Client: The target is a PPOX class F420-dependent oxidoreductase from a Chloroflexota bacterium.

Target sequence: MAVRIGEQLQAFAAEKIPAILGTVRRDGSAQMNPVWFEYDDGYFWINGGPQRGWLRHIRRDPKQRVTLLLIDPKSMWRWAQIQGRVVDVTEEGAWEHIDRLSRRYLGQEYMRRPGDKRLKVKIEPLRVTGGDNRVPWD

Starting minibinder: MSAAEAQYEAAKARYEAQGINTSEGEMLQVDEDADGNPIFEFIPFDGPLTEAQREFIARQARADVQELMERGVSEADALLRAANTFGDFYEED

In silico complex, binder last:
């Protein structure tokens, strides 16, 4: 069921842009919000605190499909929609992971506050749509 | 164990003593005490954030933006970090 991500989409995912994450509320409606992400080792990885609504949606309904939208801020014709399945939510390695994302996006380690807790989320890609100027991702 | 970890565990124990299954939700910060240690409340995964939690999250996000900019992060990048934080305000209303 997992889909392979080709080199062109991997290169797009490596650009410094946020993903827009879609999760499903109890009433079936969608929530969409920006997240930092990375693609690595066949998975998309995101990170959040336990207070995030999207994380609470995932933890409430772990079998829901989630969506990541990557869109080039300079071109609405260059985008990827990835439907995925959450295969792990863990505190293990979560601080090292958010530090890595923070260095990618901000150029510095993640700024911590007392009481902060981080969860690392592993997303298996199941379906990719979209393309570059109407040419589908490989 | 840090003071914040001790406060978290004490809050969790109080809710469990009341018969609440804390594995079906999370202990979330709503305030600080006089010494600056976090005050936690239990929120089930399928329950809404409280007004106090929303207010605390918003204050913390604004403080984070200010501190990141003081550390040399561009305004655009600091706001992107805050947007990740603010995405929760609209999901339960």
């Amino acid at each position: 069921m997992a889909v392979r991500i080709g080199e062109q989409l991997q290169a797009f995912a490596a650009e410094k842009i946020p993903a827009i994450l879609g999760t499903v509320r109890r009433d079936g409606s969608a929530q969409m919000n920006p997240v930092w992400f990375e693609y690595d080792d066949g998975y998309f990885w995101i990170n959040g605190g336990p207070q995030r609504g999207w994380l609470r949606h995932i933890r409430r309904d772990p079998k829901q499909r989630v969506t990541l939208l990557l869109i080039d801020p300079k071109s609405m014709w260059r985008w990827a929609q990835i439907q995925g399945r959450v295969v792990d939510v863990t505190e293990e390695g979560a601080w090292e992971h958010i530090d890595r994302l923070s260095r990618r996006y901000l150029g510095q380690e993640y700024m911590r506050r007392p009481g902060d807790k981080r969860l690392k989320v592993k997303i298996e890609p199941l379906r990719v749509t979209g393309g570059d100027n109407r040419v589908p991702w490989d | 164990m840090s003071a914040a970890e001790a406060q978290y565990e004490a809050a969790k124990a109080r809710y469990e003593a009341q018969g609440i299954n804390t594995s079906e939700g999370e202990m979330l910060q709503v305030d600080e005490d006089a010494d600056g240690n976090p005050i936690f409340e239990f929120i089930p995964f399928d329950g809404p954030l409280t007004e106090a939690q929303r207010e605390f999250i918003a204050r913390q996000a604004r403080a984070d933006v200010q501190e990141l900019m003081e550390r040399g992060v561009s305004e655009a990048d600091a706001l992107l970090r805050a947007a990740n934080t603010f995405g929760d305000f609209y999901e339960e209303d």

All structures and binding outcomes here are predicted, not measured.

Will L49→F with E91→P let the binder engage the target more strongly?

Consultant: No, about as strongly, by prediction. Both sit in loops. F49 rests against target Q51 and R56, which leucine only grazes, while P91 gives up the contact with target H57. Gain and loss may cancel. The starting design remains the baseline.

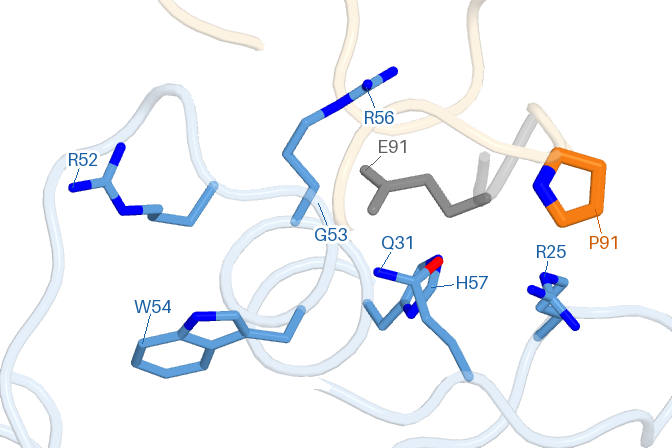
E91→P near target R56 and H57, with the old side chain gray, the new one orange and target residues blue. Each close-up shows one of several predicted models, with close polar atoms joined by dashes; the text follows the consensus of the predictions, so the two can differ.

Client: Would N84→M with T85→D disrupt binding?

Consultant: No, predicted binding improves, and this becomes the baseline. In helix 3, N84 only skims the target, whereas M84 lies against target P34, V35 and W36 and makes a backbone hydrogen bond to R52. Binder position 85 switches its hydrogen bond from target R52 to Y110. Methionine plausibly suits that nonpolar patch, but the pose shifts and this variant cannot separate the edits.

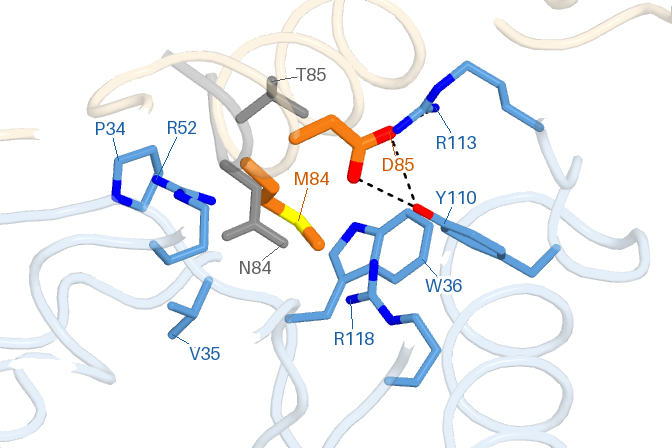
N84→M and T85→D with target P34, V35, W36, R52 and Y110.

Client: Would D85→N tighten or loosen the grip?

Consultant: Loosen it, in the model. The hydrogen bond to target Y110 gives way to a backbone bond with R52. A negative charge may better suit the nearby target arginines.

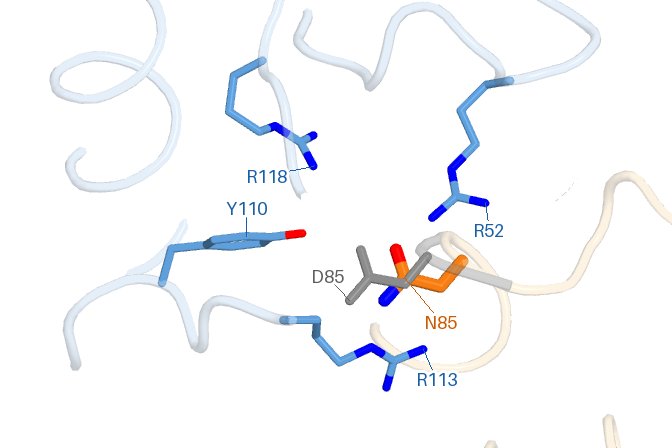
D85→N with target R52, Y110, R113 and R118.

Client: Is the variant with R59→E, R81→Y, M84→D and D93→E a downgrade?

Consultant: Yes, a predicted downgrade, with a shifted pose. D84 forms a salt bridge with target R52 but leaves the nonpolar patch. Y81 loses a hydrogen bond to target M111, E93 loses salt bridges to target R26 and R60, and binder position 59 has no lasting contact either way. No single edit can be blamed.

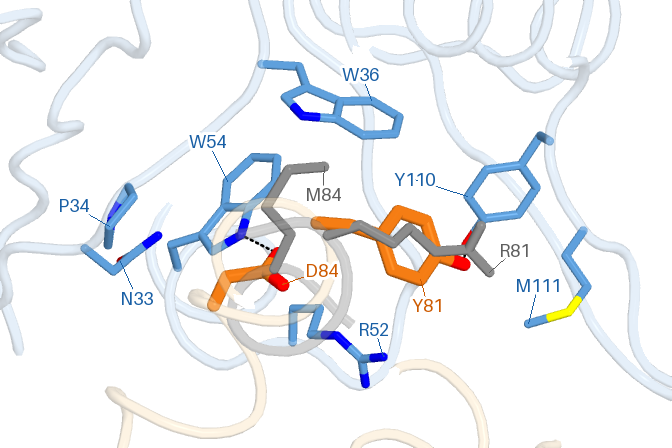
R81→Y and M84→D with target P34, W36, R52 and Y110.

Client: Will D46→N strengthen engagement?

Consultant: Yes, it is expected to, and N46 joins the baseline. Neither loop residue keeps a contact with the target, and binder D88 loses its hydrogen bond to target Q31, so the contacts do not explain the gain.

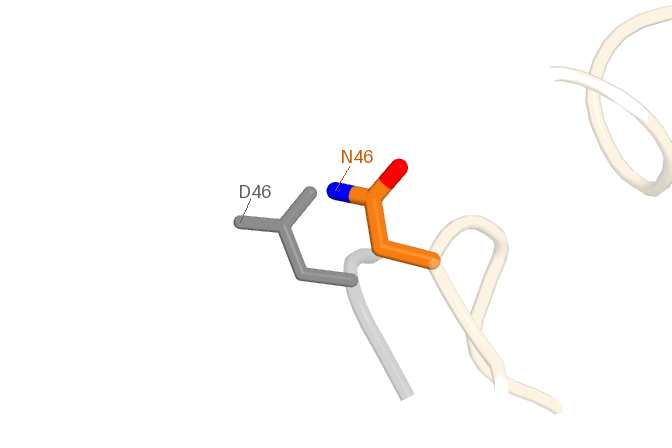
D46→N, with the old binder laid onto the new pose and no target residue close enough to draw.

Client: Would M84→N disrupt binding?

Consultant: Yes, severely, in the prediction. Asparagine only brushes target P34, V35 and R52 and no longer reaches W36. This isolates the value of binder M84, which probably lies in covering the patch with a long, hydrophobic side chain.

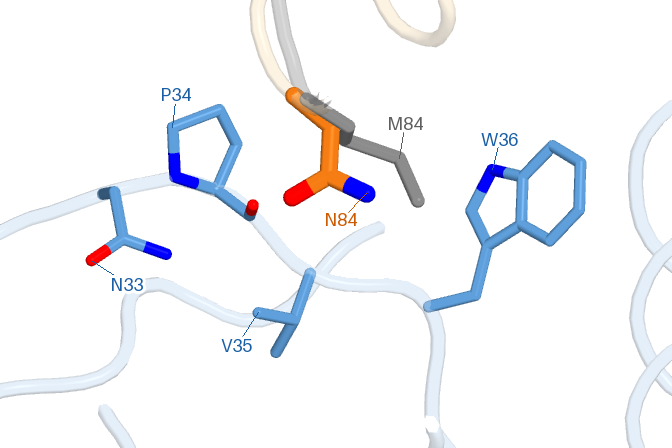
M84→N with target P34, V35 and W36.

Client: Would E26→R, R81→M, F86→W and D88→L tighten or loosen the grip?

Consultant: Loosen it, as modelled. Binder positions 26 and 88 lose their salt bridges to target R52, and R26 sits near the like charge of target R113. M81 lacks arginine's hydrogen bonds to target Y110 and M111, while W86 hardly reaches the target. The lost polar pairings may add up.

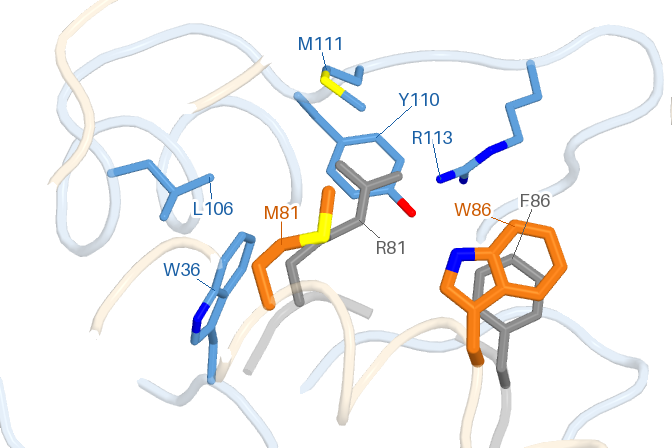
R81→M and F86→W with target W36, L106, Y110 and R113.

Client: Should E26→Q, F45→Y, E70→D and D85→T count as a downgrade?

Consultant: Yes, a computed downgrade. The pose shifts, bringing binder Q26 and Y45 against target P50. T85 loses the backbone bond to target R52, and binder position 70 stays out of contact. Removing D85 may contribute, since replacing it alone also hurts.

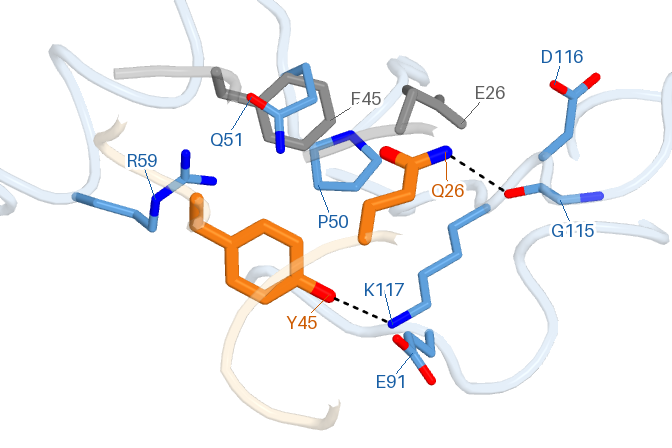
F45→Y and E26→Q with target P50, Q51, R59 and K117, the old binder laid onto the new pose.

Client: Will E9→M with R81→Y engage the target more strongly?

Consultant: No, less strongly, by prediction. Position 9, in helix 1, holds no contact before or after. Y81 leans on target W36 and L106 but drops the hydrogen bonds to Y110 and the M111 backbone, a possible cost in this setting.

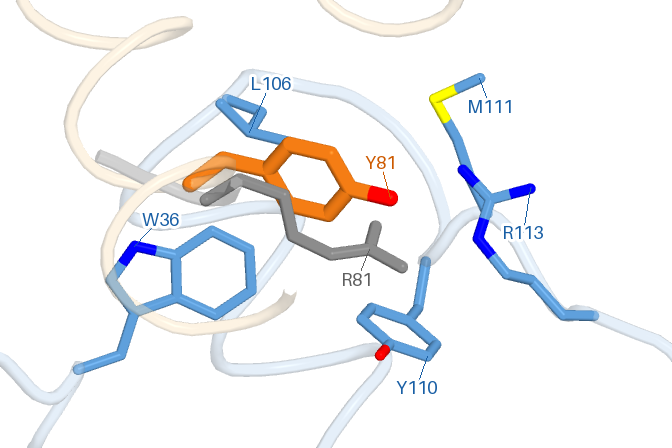
R81→Y with target W36, L106, Y110 and M111.

Client: Would A4→M with L80→P disrupt binding?

Consultant: Yes, modelled binding falls sharply. M4 touches target P114 just as alanine does, but P80 loses leucine's contact with target P34. Proline lacks the backbone hydrogen a helix needs, so it may also distort helix 3.

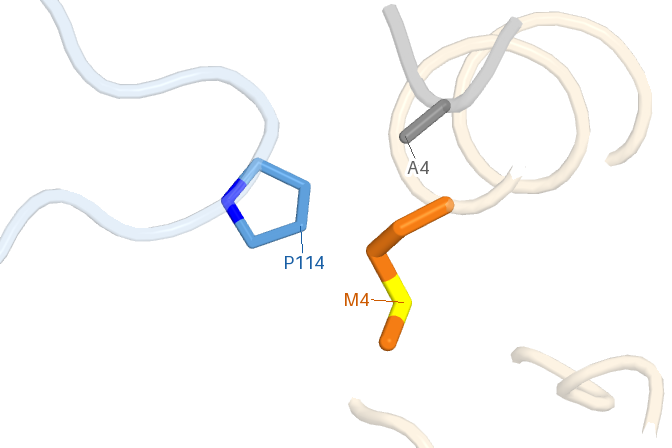
A4→M beside target P114.

Client: Would A83→M with M84→Y tighten or loosen the grip?

Consultant: Loosen it greatly, the prediction says. M83 presses on target P34, which alanine only grazes. Y84 leaves target P34, keeps V35 and W36, and reaches I98 and N47. These contacts alone do not explain such a drop.

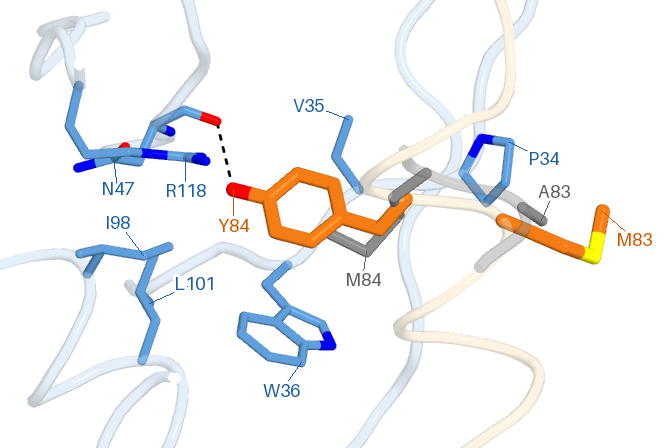
A83→M and M84→Y with target P34, V35, W36, N47 and I98.

Client: Is M84→Y alone a downgrade?

Consultant: No, it is predicted to be essentially a lateral move, so M84 stays. Tyrosine again covers target V35, W36 and I98 and hydrogen-bonds to the N47 backbone. The previous drop therefore points to A83→M, alone or combined with tyrosine, perhaps through crowding.

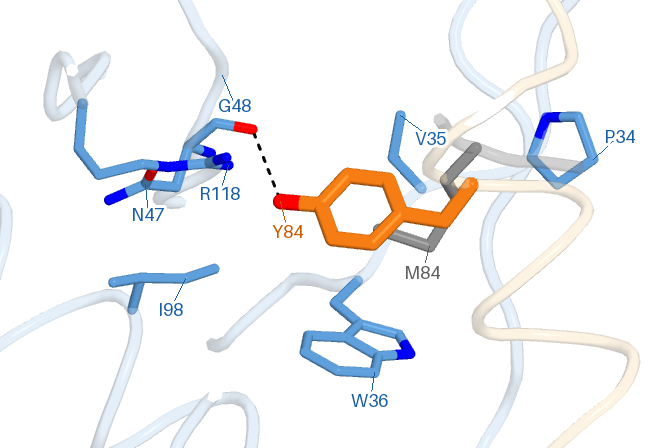
M84→Y with target V35, W36, N47 and I98.

Client: Will S23→H with D88→W strengthen engagement?

Consultant: No, it is expected to weaken. H23, in a loop, loses serine's faint contacts. W88 still lies along target R52 but forfeits the salt bridge and the hydrogen bond to the G53 backbone, suggesting that bulk is a poor substitute for charge here.

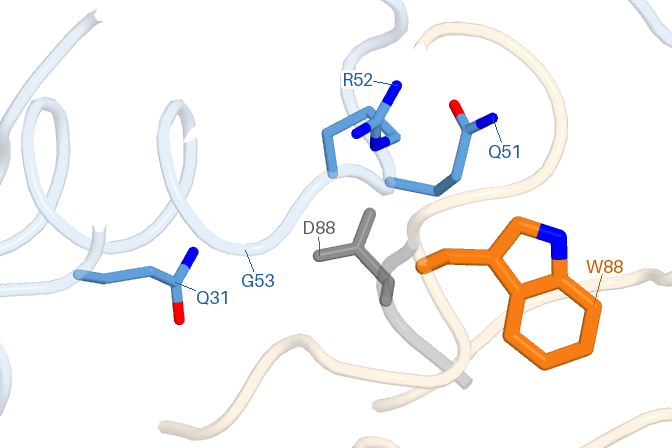
D88→W with target Q31, R52 and G53.

Client: Would R81→D disrupt binding?

Consultant: Yes, predicted binding suffers. Aspartate still touches target W36 but seems too short to replace arginine's hydrogen bonds with target Y110 and M111.

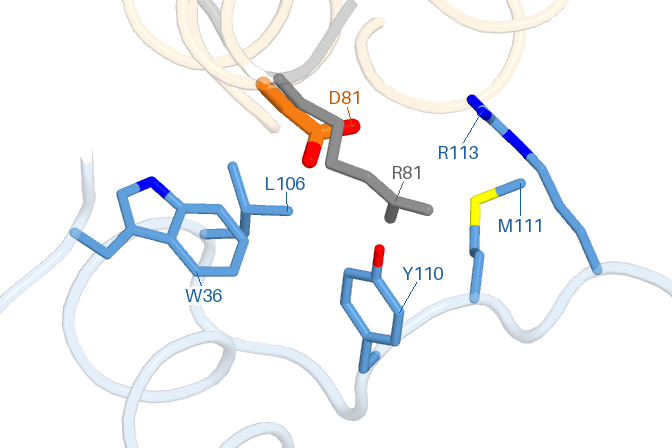
R81→D with target W36, Y110 and M111.

Client: Would E26→Q with D93→N tighten or loosen the grip?

Consultant: Tighten it, in the model, and both enter the baseline. In strand 1, Q26 trades a salt bridge to target R52 and contacts with Q51 for a hydrogen bond to R52. The binder's terminal residue, previously free, now skims target R56. Neither change clearly explains the gain.

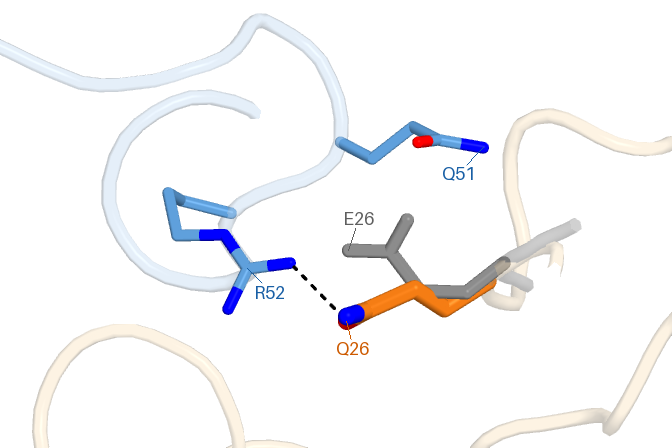
E26→Q with target Q51 and R52.

Client: Is E67→D with L80→Q a downgrade?

Consultant: Yes, as computed. The shorter D67, in helix 2, nearly loses touch with target M111. Q80 keeps target P18 but loses P34. Both edits thin the packing on nonpolar residues, and either could be responsible.

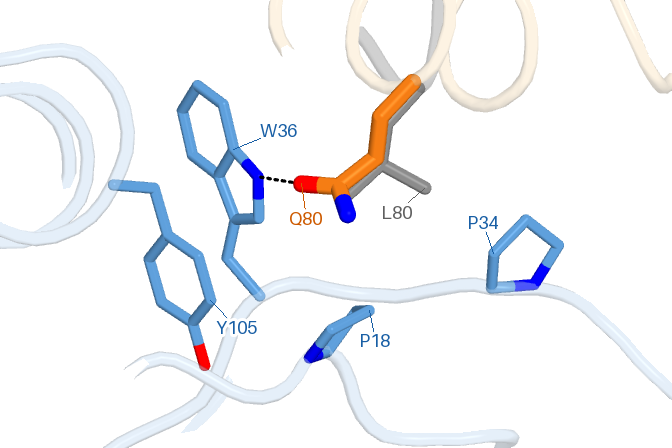
L80→Q with target P18, P34, W36 and Y105.

Client: Will F45→K, R71→N, D85→Y and E91→T engage the target more strongly?

Consultant: No, less strongly, by prediction. K45 leaves target Q51 for the like-charged R56, N71 stops packing against target Q108 and M111, and T91 loses the salt bridge to target R25. Y85 adds contacts with target R113 and D116, apparently without making up the difference.

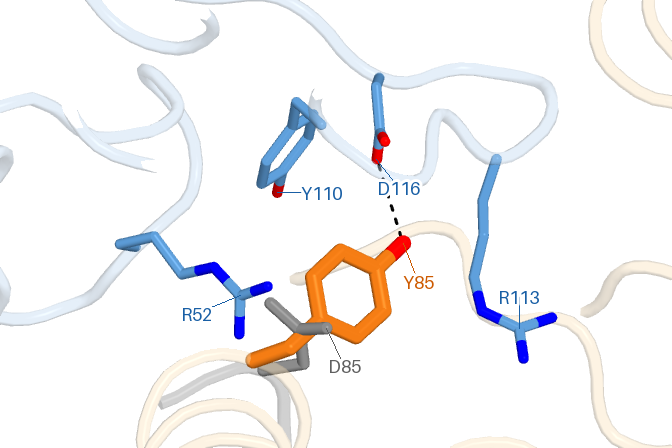
D85→Y with target R52, Y110, R113 and D116.

Client: Would F45→Y, Q60→L, R81→Y and N93→D disrupt binding?

Consultant: No, they enhance modelled binding and form the new baseline. Y45 keeps target Q51 and adds R52 and a backbone bond to R56. D93 gains a salt bridge to target R25 and a hydrogen bond to H57, while L60 just grazes target R113. Y81 exchanges its predecessor's hydrogen bonds for packing across target W36, L106 and M111. Both tyrosines also appear in losing variants, so context seems to matter, and no edit earns sole credit.

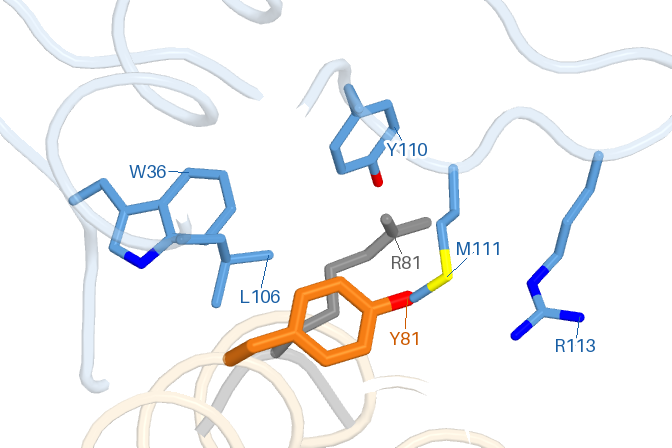
R81→Y with target W36, L106, Y110 and M111.

Client: Would E5→Q with M84→N tighten or loosen the grip?

Consultant: Loosen it greatly, as predicted. Q5 gains only a faint touch on target P114. N84 keeps target V35 and W36, even bonding to the W36 backbone, but loses P34. Tyrosine also loses that contact without harm, so asparagine's small, polar side chain is the likelier problem.

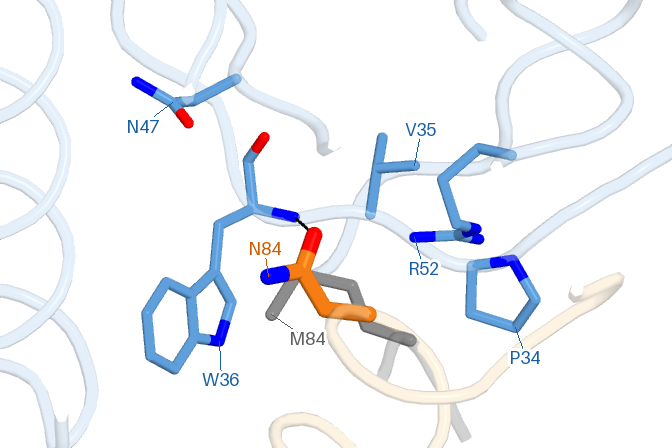
M84→N with target P34, V35, W36 and R52.

Client: Which design comes out best?

Consultant: The one carrying E26→Q, F45→Y, D46→N, Q60→L, R81→Y, N84→M and T85→D. It is predicted to bind far better than the start, with a confidently modelled interface.

Final sequence: MSAAEAQYEAAKARYEAQGINTSEGQMLQVDEDADGNPIFEFIPYNGPLTEAQREFIARLARADVQELMERGVSEADALLYAAMDFGDFYEED

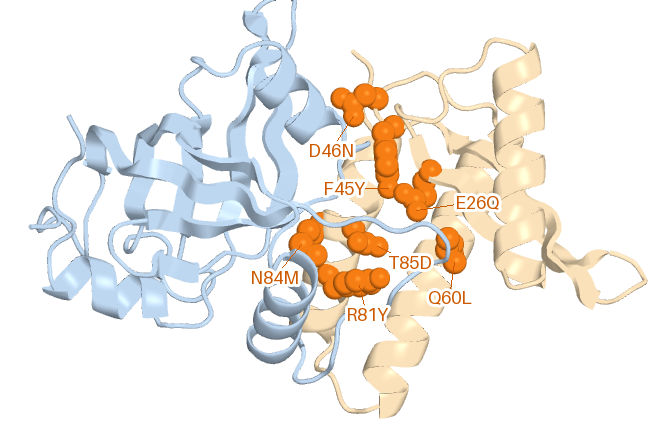
The final complex, with the target pale blue, the binder pale orange and side chains that differ from the start as orange spheres.

Client: What does this target want from a binder?

Consultant: The predictions favor an interface built around helix 3. The clearest preference is a large, mostly nonpolar side chain at 84 over target V35 and W36: methionine, or about equally tyrosine. Beside it, they favor aspartate at 85, near target R52 and Y110, and arginine or, in some combinations, tyrosine at 81 against target W36.

Combined edits suggest keeping leucine at 80 by target P18, a small residue at 83 by target P34, and aspartate at 88 by target R52. Around that core, the final model pairs binder D64 with target R113, binder D77 with target K16, and binder E91 and D93 with target R25.

The predictions disfavor asparagine at 84 or 85 and aspartate at 81. Less directly, they argue against proline in helix 3, bulk at both 83 and 84, and new positive charges beside the target's arginines.